Scientist: How does a small protein grip a surface where acidic side chains surround a few hydrophobic ones, next to the exposed edge of a strand? That is the problem at this site on a histidine phosphatase family protein from Gammaproteobacteria.

The target sequence is MIETIKIDLLRHGEPEGGSRYRGNRIDDPLTKDGWQQMWAGVGDKQTWDVIITSPLLRCAEFANELSEQRNIPVVVDERFKEIGFGVWEGKTKSELKINMEKEFDAFYADPVLNTPDGAEPVTDFFVRVAAAFNNVRTQHAGKNILIIAHAGVIRAIVTHALNAPVECMYKLNVLMGHVSRISCTGNKAILERLNFQLRNE

The starting minibinder is MVEEEDSDDDEFLRIAERARFIVKRIAKRRRKKSGRDRLRLNIRVDGTLWRVELSRIKGDTNRWRIIIRRIDEN

Folding the sequences together gives this model.
Amino acid sequence: MIETIKIDLLRHGEPEGGSRYRGNRIDDPLTKDGWQQMWAGVGDKQTWDVIITSPLLRCAEFANELSEQRNIPVVVDERFKEIGFGVWEGKTKSELKINMEKEFDAFYADPVLNTPDGAEPVTDFFVRVAAAFNNVRTQHAGKNILIIAHAGVIRAIVTHALNAPVECMYKLNVLMGHVSRISCTGNKAILERLNFQLRNE
Amino acid sequence: MVEEEDSDDDEFLRIAERARFIVKRIAKRRRKKSGRDRLRLNIRVDGTLWRVELSRIKGDTNRWRIIIRRIDEN
Repeated sequence: MIETIKIDLLRHGEPEGGSRYRGNRIDDPLTKDGWQQMWAGVGDKQTWDVIITSPLLRCAEFANELSEQRNIPVVVDERFKEIGFGVWEGKTKSELKINMEKEFDAFYADPVLNTPDGAEPVTDFFVRVAAAFNNVRTQHAGKNILIIAHAGVIRAIVTHALNAPVECMYKLNVLMGHVSRISCTGNKAILERLNFQLRNE
Repeated sequence: MVEEEDSDDDEFLRIAERARFIVKRIAKRRRKKSGRDRLRLNIRVDGTLWRVELSRIKGDTNRWRIIIRRIDEN
């Protein structure tokens, strides 16, 4: 029989070093406030059947601690690491708007055509994240799953689940330390909630 | 050209390198915070699931033993 999988998507909290494009090569840990954001996201009493995490420290460190605290199995899956941002890695939005404004505007107008030099192509990123998500759907039918990852990854998962064009990824706001929920039954997926925190439930 | 493939050895070495990097960073931070000396993680690489166990080598606070094995999900 076809069973429903419930998938919660948690974006990591604030990393050390402030707001900037980190991509997948900068591996900053969470700040004290970032940890508090993550705990607010998962709430005090909730549990899951499996935690799946990006390998990057801002995700994996919390995933491991949550796993140990609540006795939940954890799996690291490298396909959920953030999109590579190439030459933008380490730069703030302000620096890009001052020093690379044309490239910045072009990316957000058409991210497929205008990825930064050295960045992971958006379509390649979308394919690897969609494949990982589909694997989760088939391997964990009937379970409640928590995926701890990044804004780009969550954008890709939601876009994929909704059968929306890849260009829609950057029409989606994804908040640090917040959860978004998808339920999947057979071929159908429903975005149940976006950007909530389980502590506020 | 009659070569048996050695891609399993290459794959194992890639996994070991990635596992060591990830697990060591987490283990160092845990130990600094709480003194815990053991970490066990499952890592998925190219669709295959692997168990990685890291523990302290006795008598040396800076060295770690890493054990990696494939998990049969069949």

Colleague: Every structure and outcome here is a computational prediction, with no assay behind it. The binder starts with its first helix across the target's Asp27, Leu57, Glu61 and neighbors, and its first strand paired with the target's strand at Val76.

Scientist: What does p.Arg30His do in the binder's helix?

Colleague: Predicted affinity decreases. Arg30 forms a salt bridge with target Glu68, whereas the shorter, mostly neutral histidine hydrogen-bonds to target Asn64. That seems a poor trade, even with small contact gains elsewhere. The starting design remains our template, the best so far.

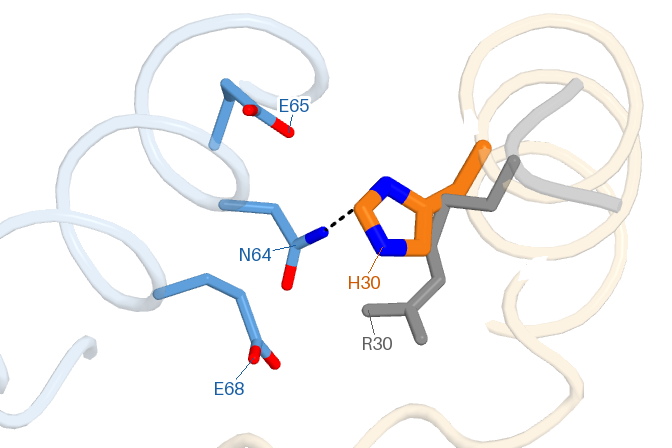
Binder p.Arg30His near target Asn64, Glu65 and Glu68, with the old side chain gray, the new one orange and the target's residues blue. In every panel, a dashed line is a polar contact in that particular model; some don't hold up in repeat predictions, and the text doesn't count them.

Scientist: And p.Arg18Asn, earlier in that helix?

Colleague: That design ranks lower. Arg18 lies against target Glu78 and pairs with its charge. Asparagine offers only a hydrogen bond, so the cost probably reflects lost charge and contact area.

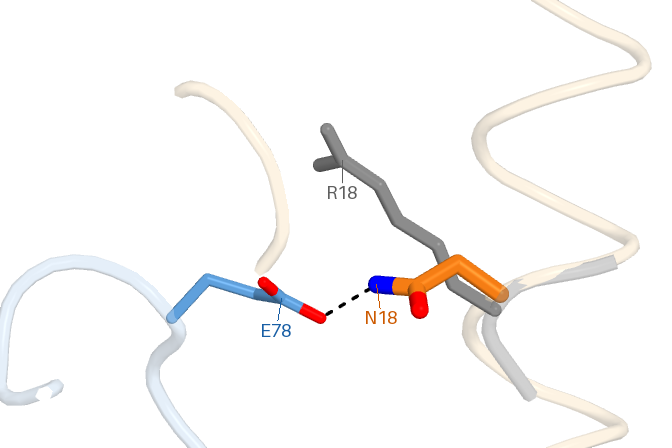
Binder p.Arg18Asn beside target Glu78.

Scientist: How about p.Asn42Leu, in the first strand?

Colleague: Predicted binding is essentially unchanged, and the template stays. Both residues touch target Val75 and make a backbone hydrogen bond to target Val76, a bond that needs no particular side chain.

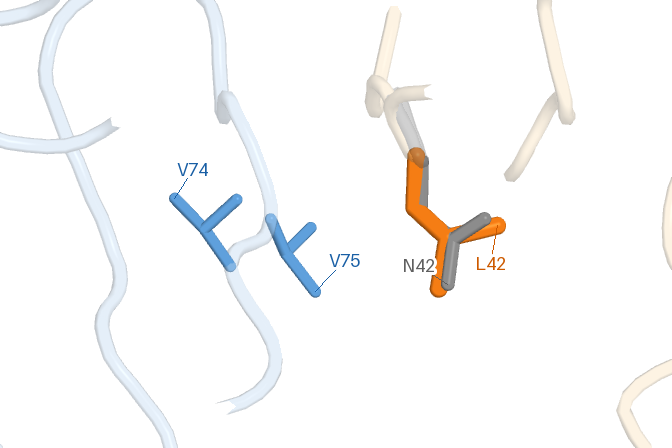
Binder p.Asn42Leu with target Val74 and Val75.

Scientist: What if p.Arg18His and p.Arg25Tyr are combined in the helix?

Colleague: Predicted binding is far weaker, and the binder has no reliable placement. The template's salt bridges from Arg18 to target Glu78 and Arg25 to target Asp27 depend on the charges removed, but I cannot divide the blame between the substitutions.

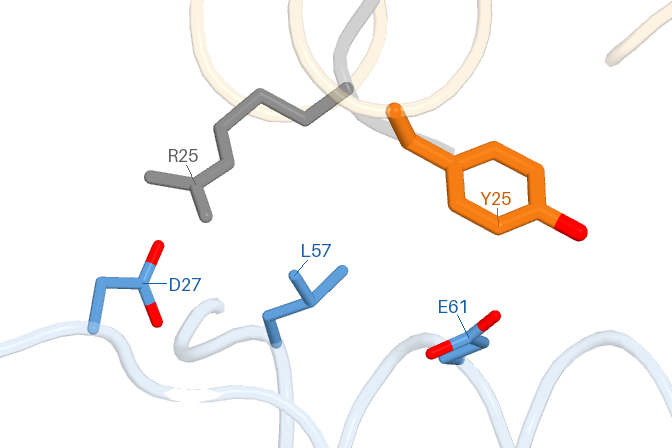
Binder p.Arg25Tyr, overlaid on the earlier design's pose, with target Asp27, Leu57 and Glu61.

Scientist: What comes of p.Val45Ile in the first strand?

Colleague: Predicted affinity increases, making this the new template. Val45 has no consistent contact with the target, while isoleucine rests against target Glu78. Its extra carbon plausibly reaches the glutamate's nonpolar stem, and it keeps the branched shape that suits strands.

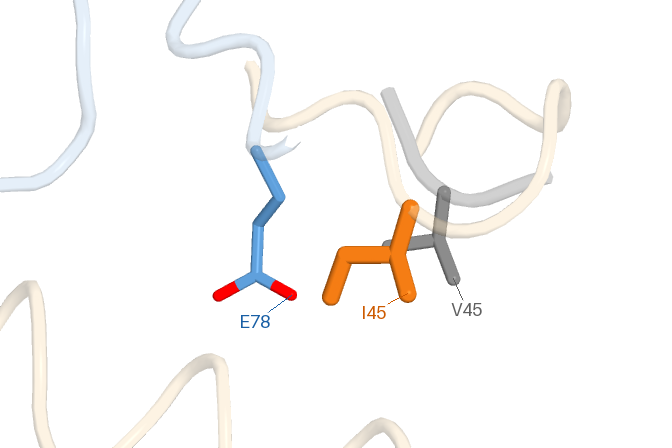
Binder p.Val45Ile beside target Glu78.

Scientist: Take p.Ile26Asn in the helix with p.Glu73Gly near the binder's tail.

Colleague: The design ranks far lower, with no convincing docked arrangement. In the template, Ile26 sits against target Ala60 and Asn64, while Glu73 only grazes target Gln139. I suspect the polar replacement for Ile26, since burying an amide is costly, but neither substitution is isolated.

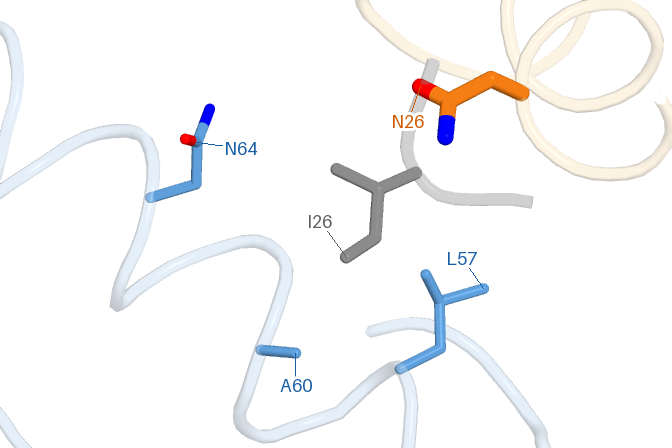
Binder p.Ile26Asn, overlaid on the earlier design's pose, with target Leu57, Ala60 and Asn64.

Scientist: And p.Arg25Gln together with p.Leu41Tyr, in the first strand?

Colleague: Predicted affinity decreases sharply, and the binding position becomes uncertain. The template's Arg25 engages both the charge and backbone of target Asp27, and its Leu41 lies against target Asn64. Glutamine removes a charge and tyrosine adds bulk, and either or both could matter.

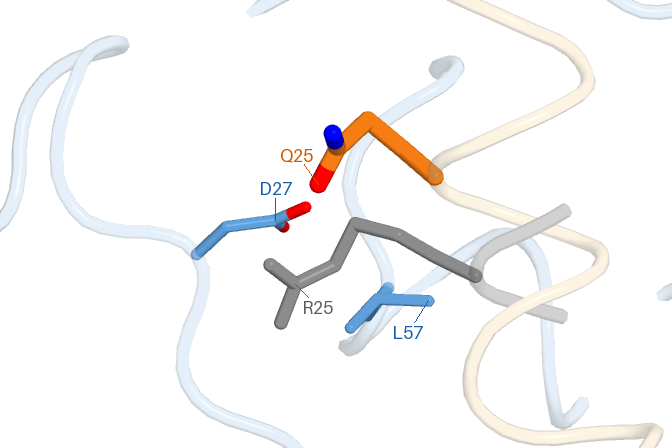
Binder p.Arg25Gln with target Asp27 and Leu57.

Scientist: What about p.Leu49Ala, in the second strand?

Colleague: Predicted binding is much weaker. Leu49 only brushes target Val75, and alanine loses that touch, while binder Asn42 gains a backbone hydrogen bond to target Val74. These contacts don't explain so large a drop. Perhaps leucine supports the binder's own fold.

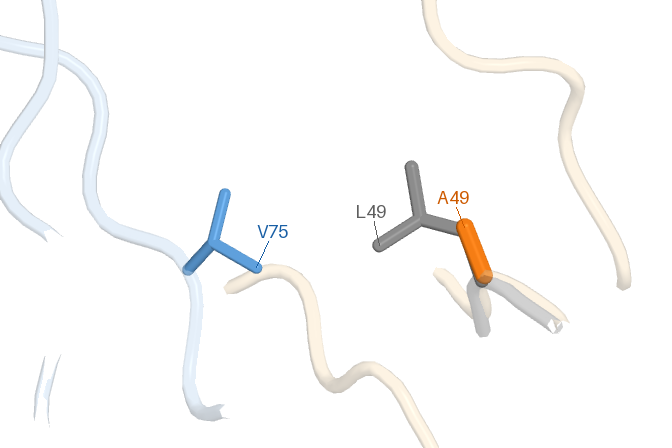
Binder p.Leu49Ala near target Val75.

Scientist: How does p.Ile43Val fare in the first strand?

Colleague: It ranks higher and becomes the template. Both side chains nestle against target Val76, so the contacts offer no clear reason. The smaller valine may let the paired strands fit together more comfortably.

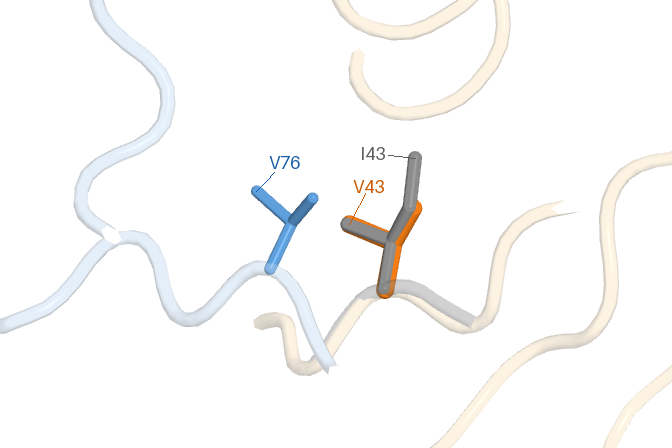
Binder p.Ile43Val beside target Val76.

Scientist: What happens with p.Lys33Arg and p.Ser34Lys, at the helix's end?

Colleague: Predicted binding is stronger, and both carry forward into the template. Lys33 only skims target Trp35 and Glu61, whereas arginine lies against that tryptophan and forms salt bridges with target Glu61 and Glu65. Ser34 has no lasting contact, but lysine pairs with target Glu65 and Glu68, which binder Arg36 gives up. The helix end appears to match this acidic cluster better, though the credit belongs to the pair.

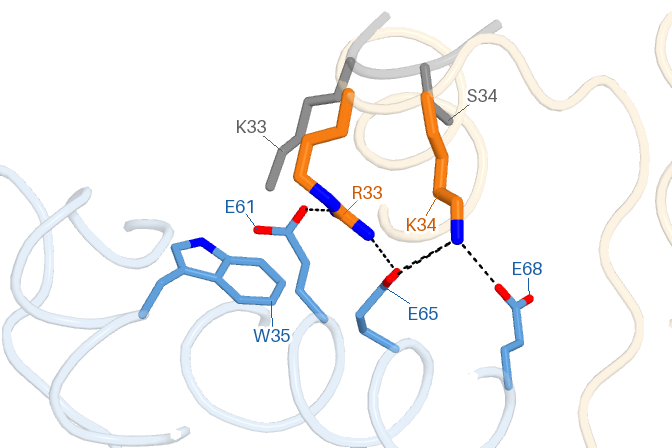
Binder p.Lys33Arg and p.Ser34Lys with target Trp35, Glu61, Glu65 and Glu68.

Scientist: On that template, what does p.Arg30Ile do?

Colleague: Predicted affinity decreases. Isoleucine leans on target Asn64 but gives up the salt bridge to target Glu68, which binder Arg36 picks up. As with histidine, contact with Asn64 apparently cannot replace a positive charge at this position.

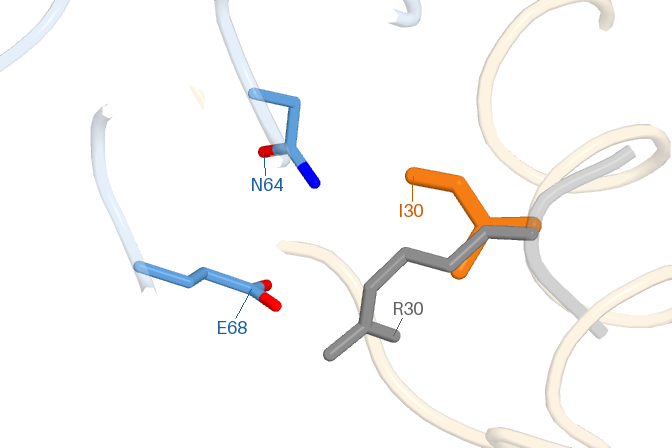
Binder p.Arg30Ile with target Asn64 and Glu68.

Scientist: And p.Arg29Lys, one residue earlier?

Colleague: This one ranks lower. Lysine keeps arginine's contacts with target Pro29, Leu57 and Glu61, but loses the salt bridge to that glutamate. Charge alone seems insufficient, and arginine's longer reach and broad guanidinium group probably matter.

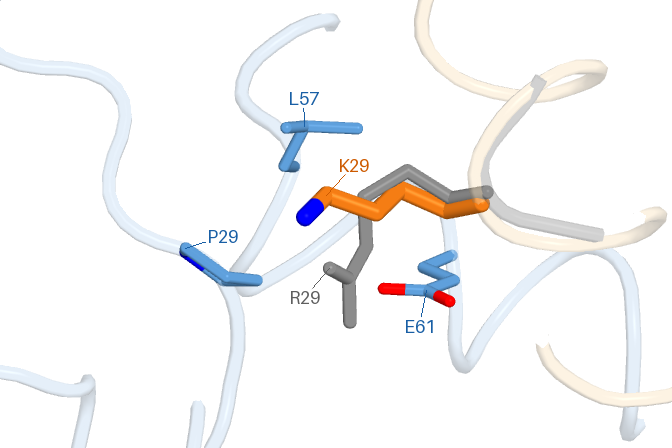
Binder p.Arg29Lys with target Pro29, Leu57 and Glu61.

Scientist: Back in the first strand, what about p.Val43Gln?

Colleague: Predicted binding is far weaker, and no bound arrangement can be trusted. Val43, like isoleucine before it, gives target Val76 a hydrophobic partner. Glutamine's flexible, polar side chain probably suits that spot poorly.

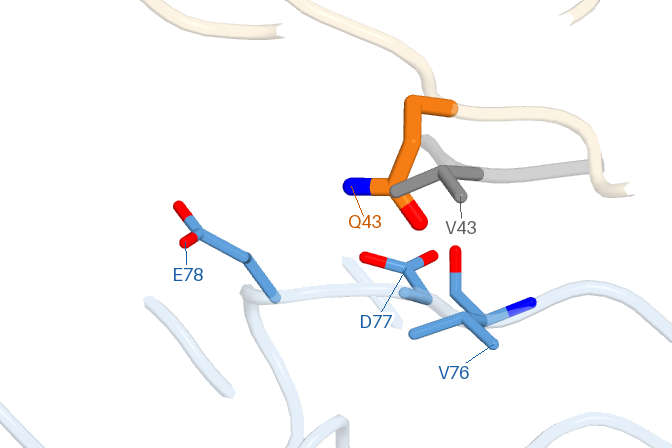
Binder p.Val43Gln, overlaid on the earlier design's pose, with target Val76, Asp77 and Glu78.

Scientist: Suppose p.Arg25Lys accompanies p.Arg30Ile.

Colleague: The design ranks far lower. Lys25 retains the salt bridge to target Asp27 and contact with target Leu57, though it no longer lies against the aspartate. Ile30 loses the bridge to target Glu68 and scarcely reaches target Asn64. The drop exceeds that of p.Arg30Ile alone, suggesting lysine adds a cost in this combination, but the contacts don't clearly explain its size.

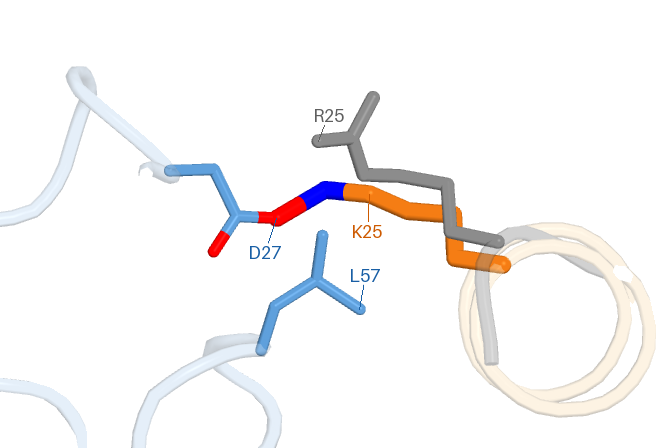
Binder p.Arg25Lys with target Asp27 and Leu57.

Scientist: And p.Arg30Ile with p.Arg44Tyr, in the first strand?

Colleague: Predicted affinity decreases. Ile30 again trades target Glu68 for Asn64. Tyr44 lies against target Asp77 and Arg79 and removes a close pairing of positive charges with the latter. It keeps the backbone bond to target Val76, but loses the one to Glu78 and the salt bridge to Asp77. Binder Ile45 and Glu73 also lose their contacts. Since p.Arg30Ile already ranks lower alone, tyrosine's own effect is unclear.

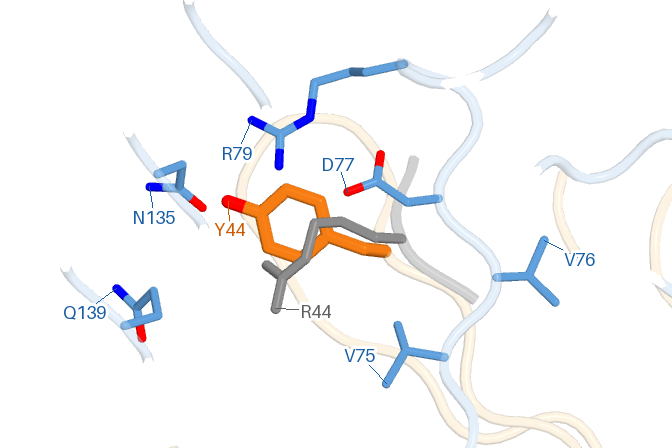
Binder p.Arg44Tyr with target Val75, Val76, Asp77, Arg79, Asn135 and Gln139.

Scientist: What does p.Asp10Pro do near the start of the helix?

Colleague: The ranking is about level, so the template stands. Neither residue makes sustained contact with the target. Proline disrupts the middle of a helix but is often tolerated near its start, which may apply here.

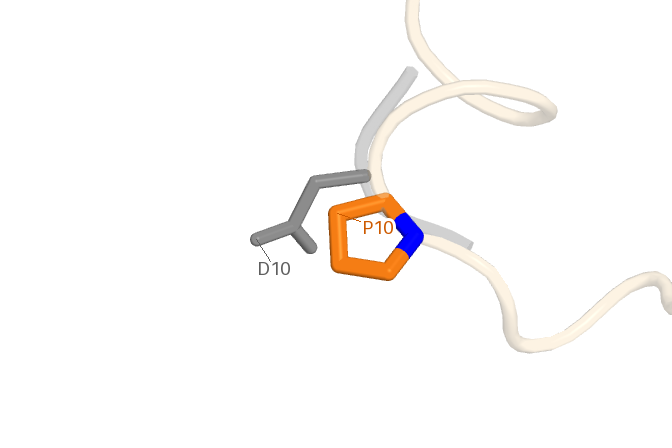
Binder p.Asp10Pro, with no target residue close enough to be drawn.

Scientist: How about p.Arg25Asn alone?

Colleague: Predicted affinity holds roughly steady, and the template is kept. Asparagine loses the salt bridge to target Asp27 and makes only glancing contact with it and target Leu57. That bridge therefore looks dispensable here, which cautions against blaming the earlier paired substitutions on lost charge at binder position 25.

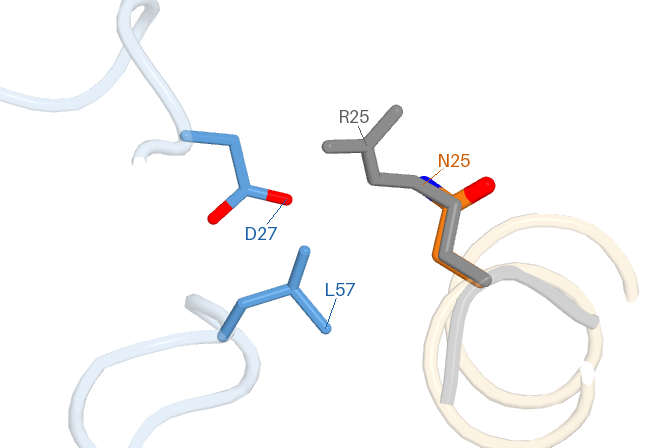
Binder p.Arg25Asn with target Asp27 and Leu57.

Scientist: And p.Arg25Asn with p.Gly47Gln, in the loop after the first strand?

Colleague: Predicted binding is again about the same, leaving the template in place. Asn25 has the same faint contacts, and Gln47, like glycine, hardly meets target Arg79. Binder Glu73 loses its hydrogen bond to target Gln139 at no evident cost.

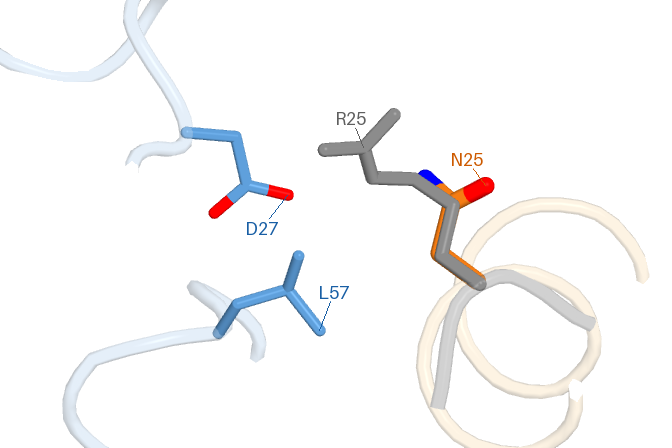
Binder p.Arg25Asn, from the paired design, with target Asp27 and Leu57.

Scientist: Which design is best overall?

Colleague: The one carrying p.Lys33Arg, p.Ser34Lys, p.Ile43Val and p.Val45Ile. It ranks far higher than the start, and its interface is predicted with confidence.

Its sequence is MVEEEDSDDDEFLRIAERARFIVKRIAKRRRKRKGRDRLRLNVRIDGTLWRVELSRIKGDTNRWRIIIRRIDEN

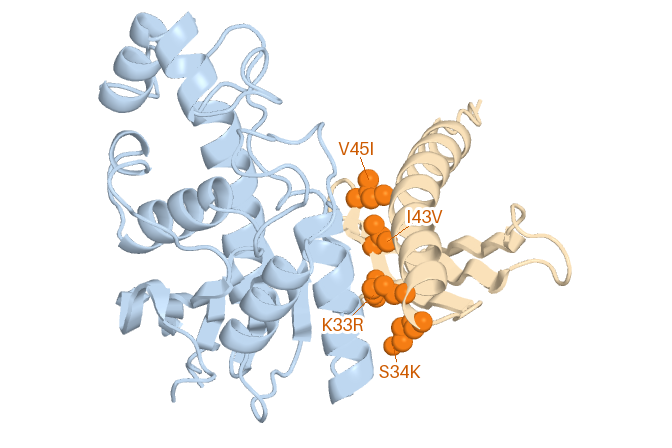
The whole final complex, with the target pale blue, the binder pale orange and side chains that differ from the start as orange spheres.

Scientist: So what does this target want from a binder?

Colleague: The predictions favor a helix with long, positive side chains facing the target's glutamates: Arg18 for Glu78, Arg29 for Glu61, Arg30 for Glu68, and the Arg33 and Lys34 pair for the Glu61, Glu65 and Glu68 cluster, with Arg33 also against Trp35. Binder Ile22 and Ile26 add hydrophobic contact with target Pro55 and Ala60, though neither is varied alone.

They also favor a strand that pairs with the target's backbone through binder positions 42 and 44, with a compact, hydrophobic Val43 against target Val76 and Ile45 reaching target Glu78. Binder positions 10, 25, 42 and 47 each tolerate at least one alternative. The predictions argue against removing the charge at 18 or 30, using lysine at 29, placing a polar side chain at 43, or trimming Leu49, however little of the target it touches.